# A minibinder against a DUF6908 domain-containing protein

The binder covers a surface of strands, loops and helix on a DUF6908 domain-containing protein from Chloroflexota, where aromatic and aliphatic side chains lie among lysines and arginines. All structures and binding outcomes here are predictions from a modelled interface, not measurements.

Target sequence: MDNVWKIIQFCGGLDALKVCYIRLENPGYMPLVIEHIGSGPRDLPMISVAHYYKQNGDPMRDPEMTFEVNDQSGARVPYFLPVMYQQDGVSLYQEAVYRDGDKIMVRPRLVKDLGSFARMWDRNIGEQGFVEIARTRFSEIHAASQAQNALPLP

Starting 88-residue binder: DKEFDELLREGIKEGDFPVDPDDDESAILLFNSDGVLAAFVFYDEENNKLEYLDNSDFELLEFDTFEEVLEEQRKRYGDDVKVSAVAN

A model of the two together, with the target as the first chain:
């Protein structure tokens, strides 16, 4: 999820998502929302990536995916484990990874299918201009943060 | 495939990820030395290919042998590879 990861980094990374969320609007496309939603099945950070539309004023997910994210490897791009997929308009809810008592259960075929969808969706997010919108919107936040970090040495 | 099945059996003994009985797929899990789940490996019985799913960008690659899979994992994520599995 290279483009989703770029959007998260422009906002200030996973730590910034613990106290806020990302909502990006581009006319002609559904809003893109990215949130930190706590810990996943393996106790790693979990994020939600979603598009929403309104039906009679109600927000409808079309779709939402959740991922458990591991960025501790020093890899250029973190690992994204697809956990859940939801699409409210067709009442679809799928869990690729879930807890059953003390066990963490996996649906390997669903992981593969959701991975294929996620790769296509990340490309569409980039082509629809959401990465550039995020870069522009949050560029001033990065500049202010760097100025604060440039304190005089003792 | 006999090699893939043997790897599944060994990985199940080491892994904490039981498969949902309603899922008809088995997978090998590849971890790096830091315990990061870097990839899933599937077996395509129709084409007799191993499929490598990268968990960073979800690229799906095909290989003939598990040694080729391990070389791709080492190229992407370093030389230390831990193998586990989920199986039905």
């Amino acid at each position: 999820m290279d483009n989703v990861w770029k959007i998260i980094q422009f906002c200030g990374g996973l730590d910034a998502l613990k106290v806020c969320y990302i909502r990006l609007e581009n006319p002609g496309y559904m809003p893109l929302v990215i949130e930190h939603i706590g810990s996943g099945p393996r106790d790693l950070p979990m994020i939600s990536v979603a598009h929403y539309y309104k039906q009679n004023g109600d927000p409808m997910r079309d779709p939402e995916m959740t991922f458990e994210v591991n960025d501790q490897s020093g890899a250029r791009v973190p690992y994204f484990l697809p956990v859940m997929y939801q699409q409210d308009g067709v009442s679809l809810y799928q869990e690729a990874v879930y807890r059953d008592g003390d066990k963490i259960m996996v649906r390997p075929r669903l992981v593969k299918d959701l991975g294929s969808f996620a790769r296509m969706w990340d490309r569409n997010i980039g082509e629809q201009g959401f990465v550039e919108i995020a870069r522009t919107r949050f560029s001033e936040i990065h500049a202010a943060s760097q100025a604060q970090n440039a304190l005089p040495l003792p | 495939d006999k090699e893939f099945d043997e790897l599944l059996r060994e990985g199940i003994k080491e892994g904490d990820f039981p498969v949902d009985p309603d899922d008809d797929e088995s997978a090998i899990l590849l971890f790096n030395s830091d315990g990061v789940l870097a990839a899933f490996v599937f077996y395509d019985e129709e084409n007799n290919k191993l499929e490598y799913l990268d968990n960073s960008d979800f690229e799906l690659l095909e290989f003939d042998t598990f040694e080729e899979v391990l070389e791709e994992q080492r190229k992407r994520y370093g030389d230390d590879v831990k193998v586990s599995a989920v199986a039905n």

Mutations are always in the binder. Each variant is compared with its parent, the best design so far, and its mutations are carried forward only where stated.

## Loops and strands across the interface

The p.Phe17Arg/p.Val36Ile variant's predicted affinity sinks below the parent's. Binder loop residue Phe17 rests against target Arg42, Ile104 and Val106, whereas arginine finds no lasting partner. Ile36 keeps valine's contacts with target Asn70 and Tyr79. Losing the aromatic ring is a plausible cause, although neither mutation is tested alone.

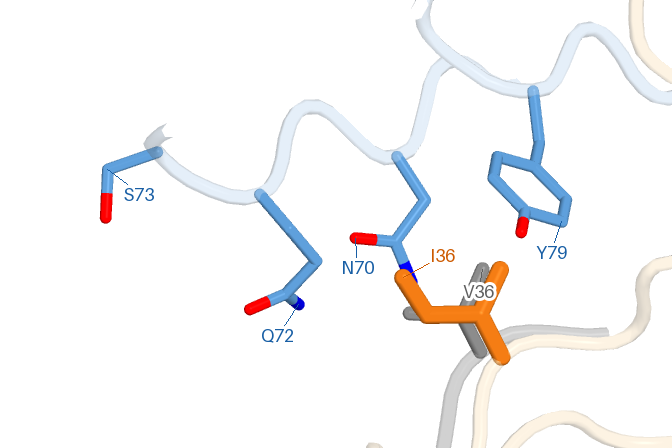
The p.Val36Ile site, with the old side chain gray, the new one orange, and target Asn70, Gln72, Ser73 and Tyr79 blue. The close-ups each come from a single predicted structure, whose polar contacts are dashed; the text goes by what most predictions agree on, which may be fewer bonds.

The pair p.Phe31Leu/p.Glu59Lys seems to hurt modelled binding, and no reliable complex emerges. In the parent's strands, Phe31 only grazes target Arg42, while Glu59 lies against target Arg119. Lysine might repel that arginine, but its effect cannot be separated from the leucine's.

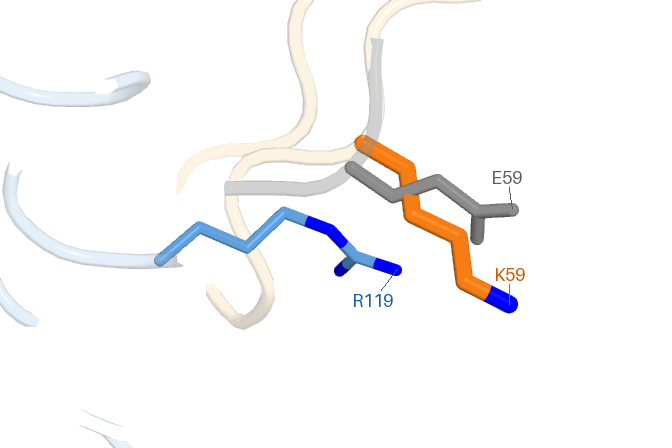
The p.Glu59Lys mutation beside target Arg119.

With p.Val36Ser, predicted binding suffers greatly. The parent's loop valine sits against target Asn70 and Tyr79, and the variant cannot be placed with confidence. Serine may be too small to cover this patch.

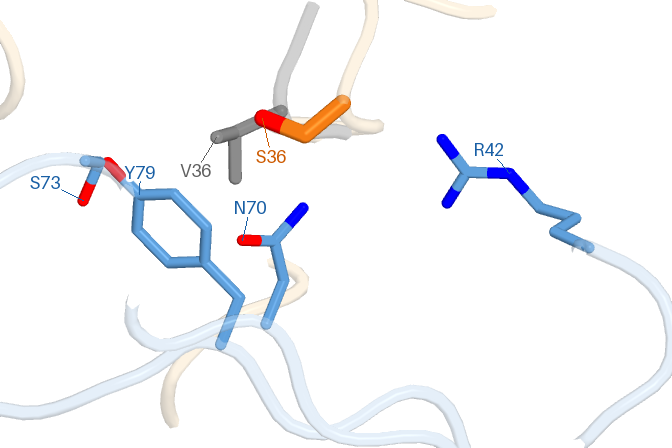
The p.Val36Ser variant laid onto the parent's pose, near target Arg42, Asn70 and Tyr79.

Should p.Pro21Tyr be adopted, the target is expected to be held more weakly. Binder Pro21 only brushes target Met105, so direct contact explains little, and the variant's placement is uncertain. Proline's restricted backbone may help shape this loop.

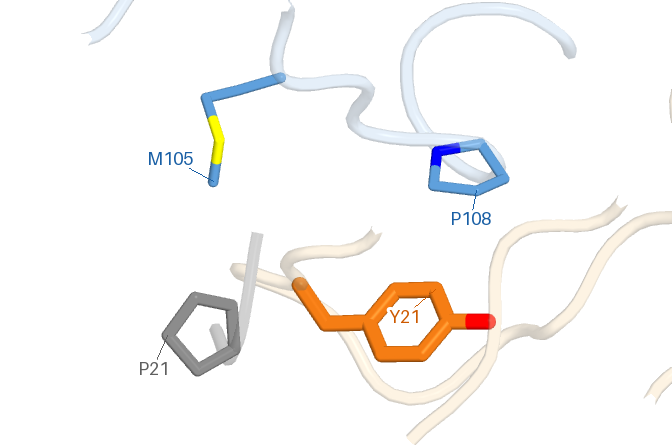
The p.Pro21Tyr mutation with target Met105 and Pro108.

The p.Val36Leu variant's computed affinity falls below the parent's, with no dependable binding arrangement. Leucine is also hydrophobic but is longer than valine and branches farther out, so it may fit poorly beside target Asn70 and Tyr79.

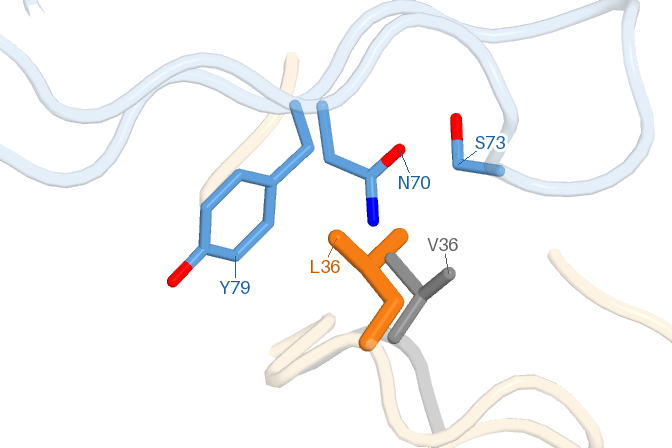
The p.Val36Leu mutation with target Asn70, Ser73 and Tyr79.

The mutation p.Phe58Ile seems to hurt predicted binding severely. Binder strand residue Phe58 nestles among target Met1, Phe67, Phe80, Pro82, Gly115 and Ala118. Isoleucine yields no convincing complex, which suggests that this pocket needs a broad, flat ring as well as hydrophobicity.

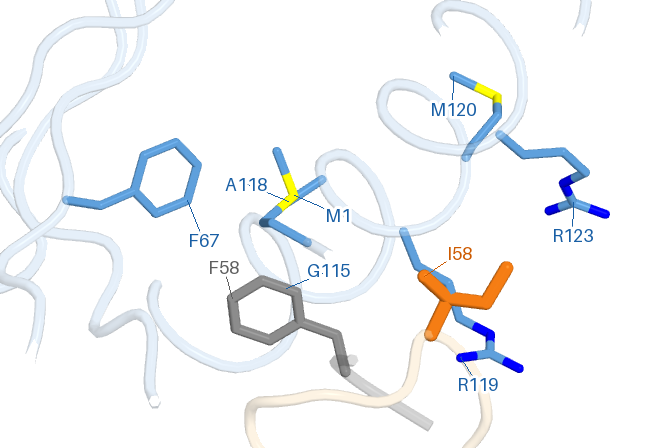
The p.Phe58Ile variant laid onto the parent's pose, near target Met1, Phe67, Gly115 and Ala118.

## Around target Tyr79 and the helix face

With p.Tyr77His, modelled binding improves, and this variant becomes the parent. On a binder helix, Tyr77 simply leans on target Tyr79. Histidine keeps that contact and adds a hydrogen bond, probably because its smaller ring places a nitrogen suitably. Elsewhere, binder Asn55 gains contact with the same tyrosine, and binder Glu25 forms a salt bridge with target Arg109.

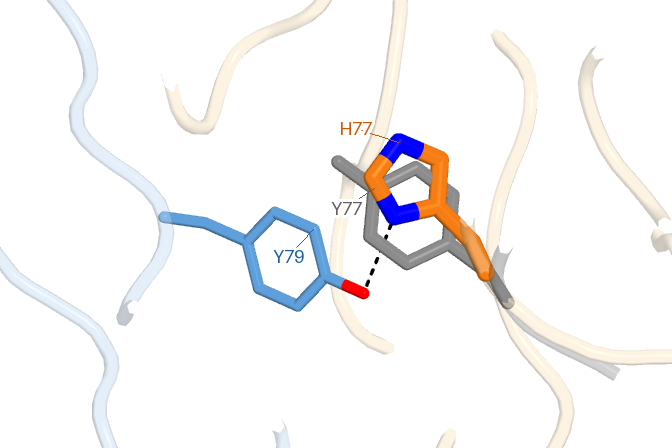
The p.Tyr77His mutation beside target Tyr79.

Should p.Asp22Glu be adopted, the target is predicted to be held about equally tightly. Both residues are acidic, and neither engages the target consistently from this loop position. The parent is retained.

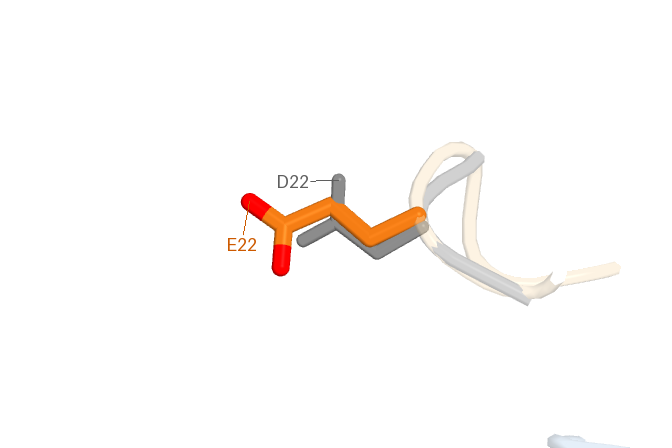
The p.Asp22Glu mutation, with no target residue near enough to draw.

The p.Phe42Glu/p.Val86Leu variant's predicted affinity sinks far below the parent's, and its position on the target is unresolved. In the parent's strands, Phe42 covers target Pro108 and Lys112, while Val86 meets target Val106. Glutamate could in principle pair with the lysine, but it lacks the ring's nonpolar surface.

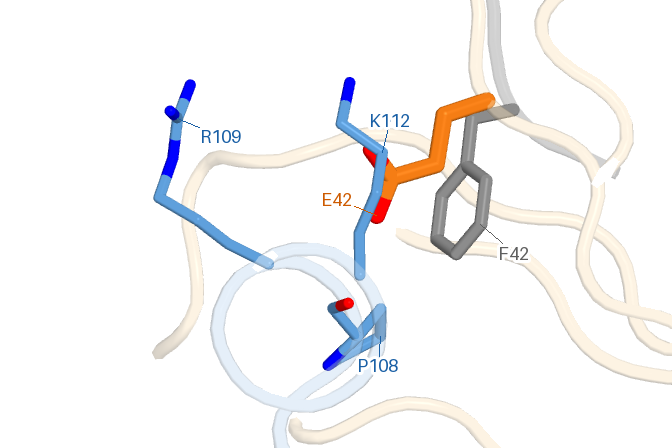
The p.Phe42Glu site laid onto the parent's pose, with target Pro108, Arg109 and Lys112.

The pair p.Phe42Glu/p.Val86Trp seems to hurt computed binding badly, again leaving no trustworthy complex. The shared loss of binder Phe42 from target Pro108 and Lys112 is a likely contributor. However, both variants also enlarge binder residue 86, so crowding near target Val106 remains possible.

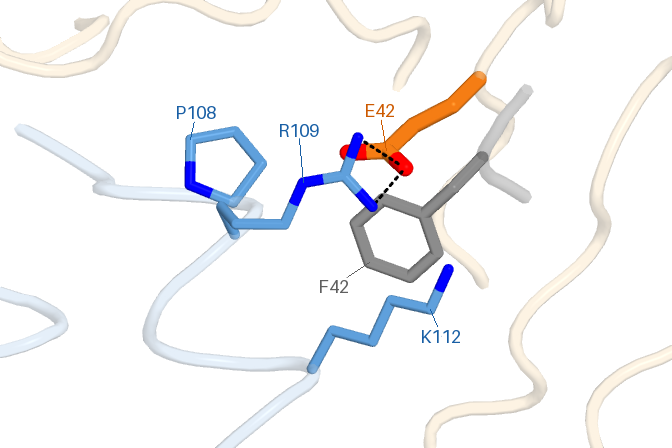
The p.Phe42Glu mutation with target Pro108, Arg109 and Lys112.

With p.Val36Asn, predicted binding is essentially unaffected, and valine stays. Asparagine preserves the contacts with target Asn70 and Tyr79 and adds a hydrogen bond to the former. Taken with serine and leucine, this suggests that size and fit matter more here than hydrophobicity.

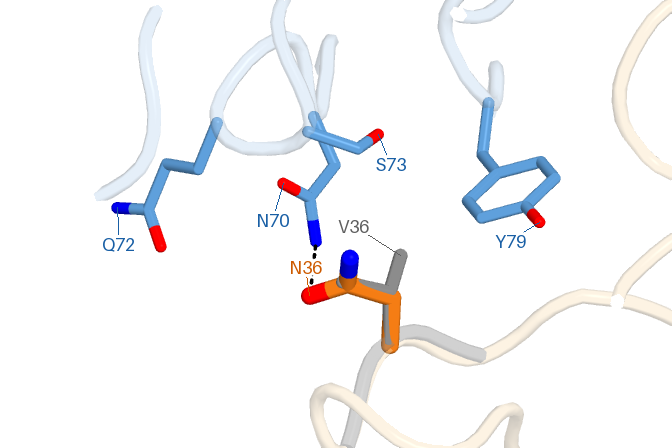
The p.Val36Asn mutation with target Asn70, Gln72, Ser73 and Tyr79.

Should p.Asn32Tyr/p.Phe58Val be adopted, the target is expected to be held much more weakly. Binder loop residue Asn32 hydrogen-bonds to target Tyr79 in the parent, and Phe58 occupies the pocket beside target Phe67 and Phe80. The variant has no reliable placement. An underfilled pocket would agree with the isoleucine result, though the bulky tyrosine may also contribute.

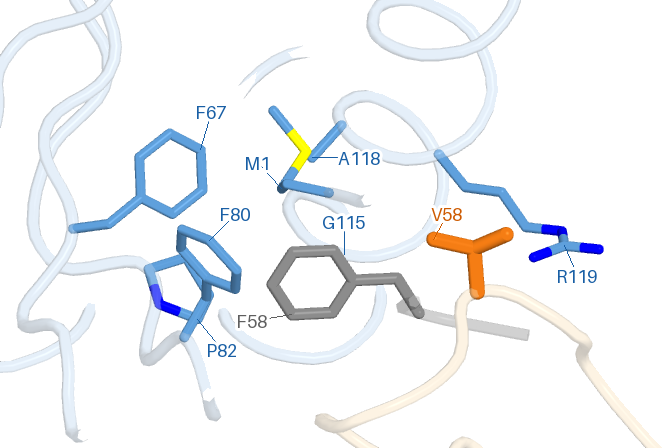
The p.Phe58Val site laid onto the parent's pose, near target Met1, Phe67, Phe80 and Pro82.

The p.Ser56Val/p.Asp57Glu variant's modelled affinity drops far below the parent's. In the parent's loop, Ser56 makes a backbone hydrogen bond with target Met1 and touches target Tyr79, while Asp57 holds target Arg119 by a backbone hydrogen bond and a salt bridge. The variant's arrangement is uncertain. Since charge is conserved, altered loop shape or side-chain reach may be responsible.

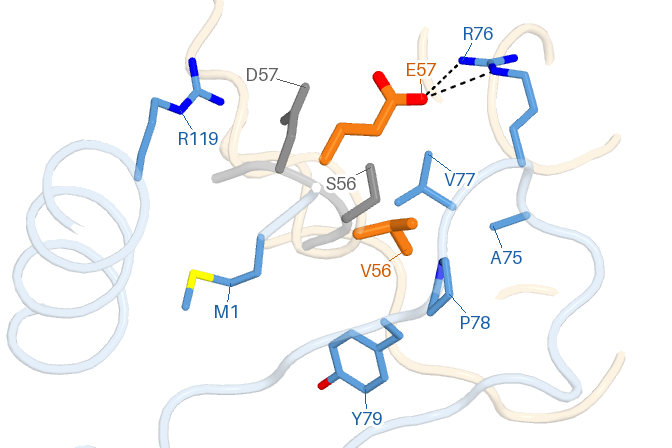
The p.Ser56Val/p.Asp57Glu mutations near target Met1, Tyr79 and Arg119.

## The target's strands at Ile104 and Leu81

The mutation p.Pro18Glu seems to help predicted binding greatly and is carried forward. Like proline, this loop glutamate lies against target Lys103 and Met105 and bonds to the backbone of target Val106. Binder Glu18 and Asp16 now also form backbone hydrogen bonds with target Ile104. Proline has no amide hydrogen to donate, so the gain plausibly comes from backbone pairing, especially as no new salt bridge appears.

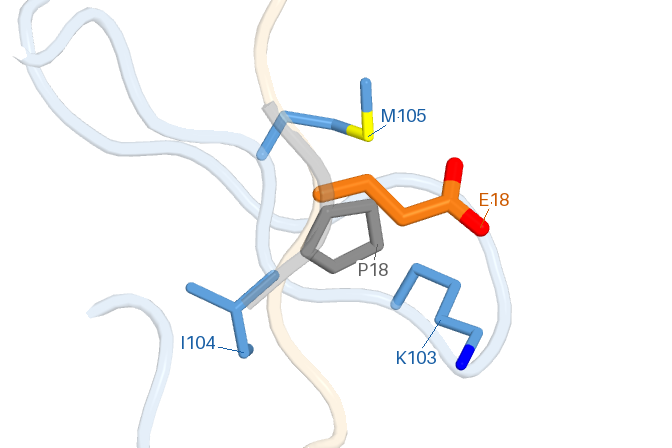
The p.Pro18Glu mutation with target Lys103, Ile104 and Met105.

With p.Val19Phe/p.Asn55Phe, computed binding improves, and both loop mutations enter the parent. Binder Phe19 touches target Pro108, as valine does. Binder Phe55 keeps asparagine's contact with target Tyr79 and backbone bond with target Phe80, and extends to target Leu81, Pro82 and Val111. Binder Leu37 also replaces Phe40 against target Leu81. The wider nonpolar coverage points to Phe55, but neither mutation is isolated.

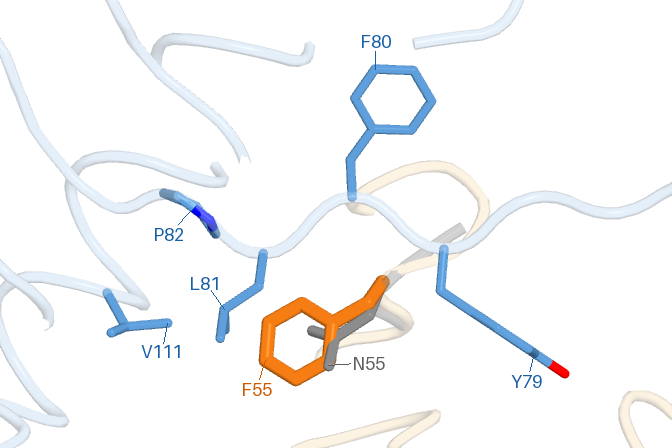
The p.Asn55Phe mutation with target Tyr79, Phe80, Leu81, Pro82 and Val111.

Should p.Phe55Ile/p.Val86Ala be adopted, the target is predicted to be held far more weakly. Isoleucine retains the backbone bond with target Phe80 but no longer reaches target Pro82 or Val111, and alanine loses valine's contact with target Val106. Both changes remove nonpolar contact, so either could account for the decline.

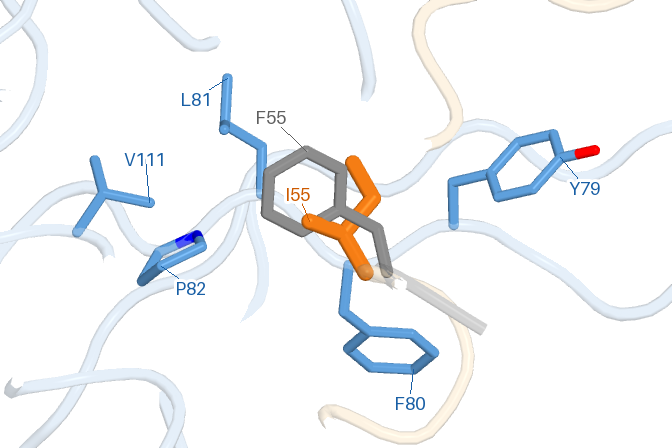
The p.Phe55Ile mutation with target Tyr79, Phe80, Leu81, Pro82 and Val111.

The p.Leu37Ala variant's predicted affinity falls far below the parent's. The loop leucine presses against target Leu81, whereas alanine merely skims target Arg42 and Tyr79. Binder Phe17 picks up contact with target Leu81, but apparently cannot make up for the missing hydrophobic bulk.

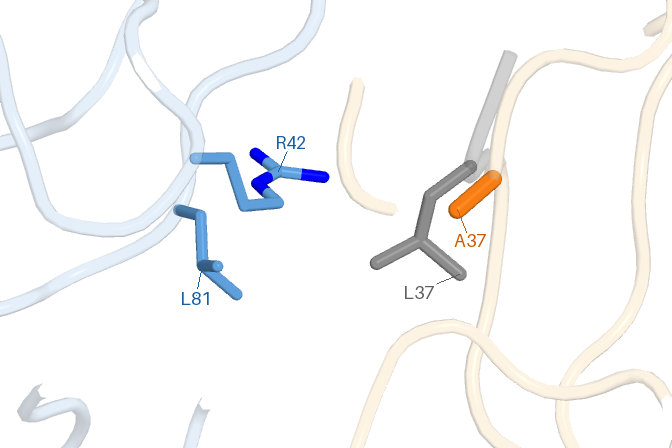
The p.Leu37Ala mutation with target Arg42 and Leu81.

The pair p.Asp20Gln/p.Glu25Asp seems to hurt modelled binding. Binder Asp20 hydrogen-bonds to target Tyr98 and forms a salt bridge with target Arg107, whereas neutral glutamine lies against target Lys103 and Met105. The loop appears to slide, with binder Phe19 taking over Phe17's contacts. The shorter binder Asp25 also lacks glutamate's salt bridge to target Lys112, so both mutations may contribute.

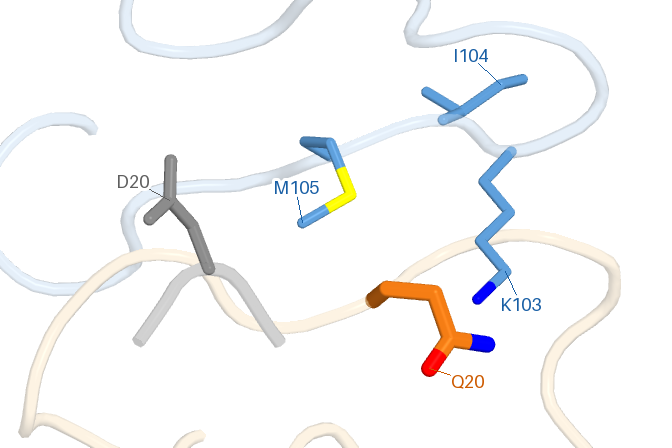
The p.Asp20Gln site, with the parent laid onto the new pose, near target Lys103, Ile104 and Met105.

## The whole interface

The best design carries p.Pro18Glu/p.Val19Phe/p.Asn55Phe/p.Tyr77His. Its interface is modelled with confidence, and it is predicted to bind far better than the starting binder.

Final sequence: DKEFDELLREGIKEGDFEFDPDDDESAILLFNSDGVLAAFVFYDEENNKLEYLDFSDFELLEFDTFEEVLEEQRKRHGDDVKVSAVAN

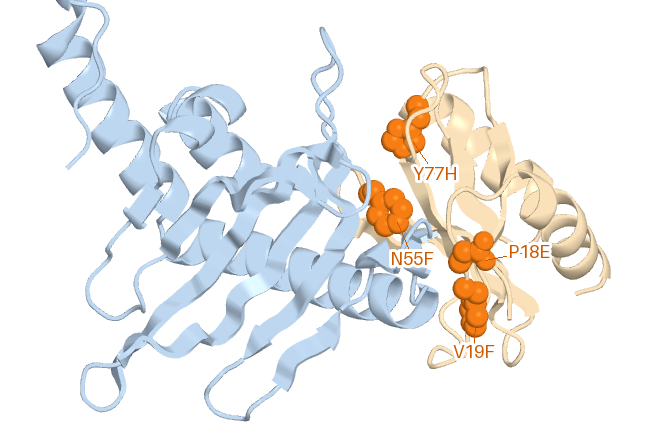
The final complex, with the target pale blue, the binder pale orange, and side chains that differ from the start as orange spheres.

The predictions favor large nonpolar side chains over the target's hydrophobic patches: binder Phe58 in the pocket by target Phe67 and Phe80, and binder Leu37 on target Leu81. Paired mutations give less direct support to phenylalanine at binder positions 17, 42 and 55 and valine at 86.

Among polar contacts, they favor a residue at binder position 18 whose backbone can donate a hydrogen bond, histidine at 77 facing target Tyr79, and, more tentatively, acidic residues opposite target Arg107, Lys112 and Arg119. Binder position 36 suits a compact valine or asparagine, and proline is preferred to tyrosine at 21. The predictions argue against swapping interface rings for smaller branched or charged side chains, trimming binder Leu37, and placing a side chain as small as serine or as large as leucine at position 36.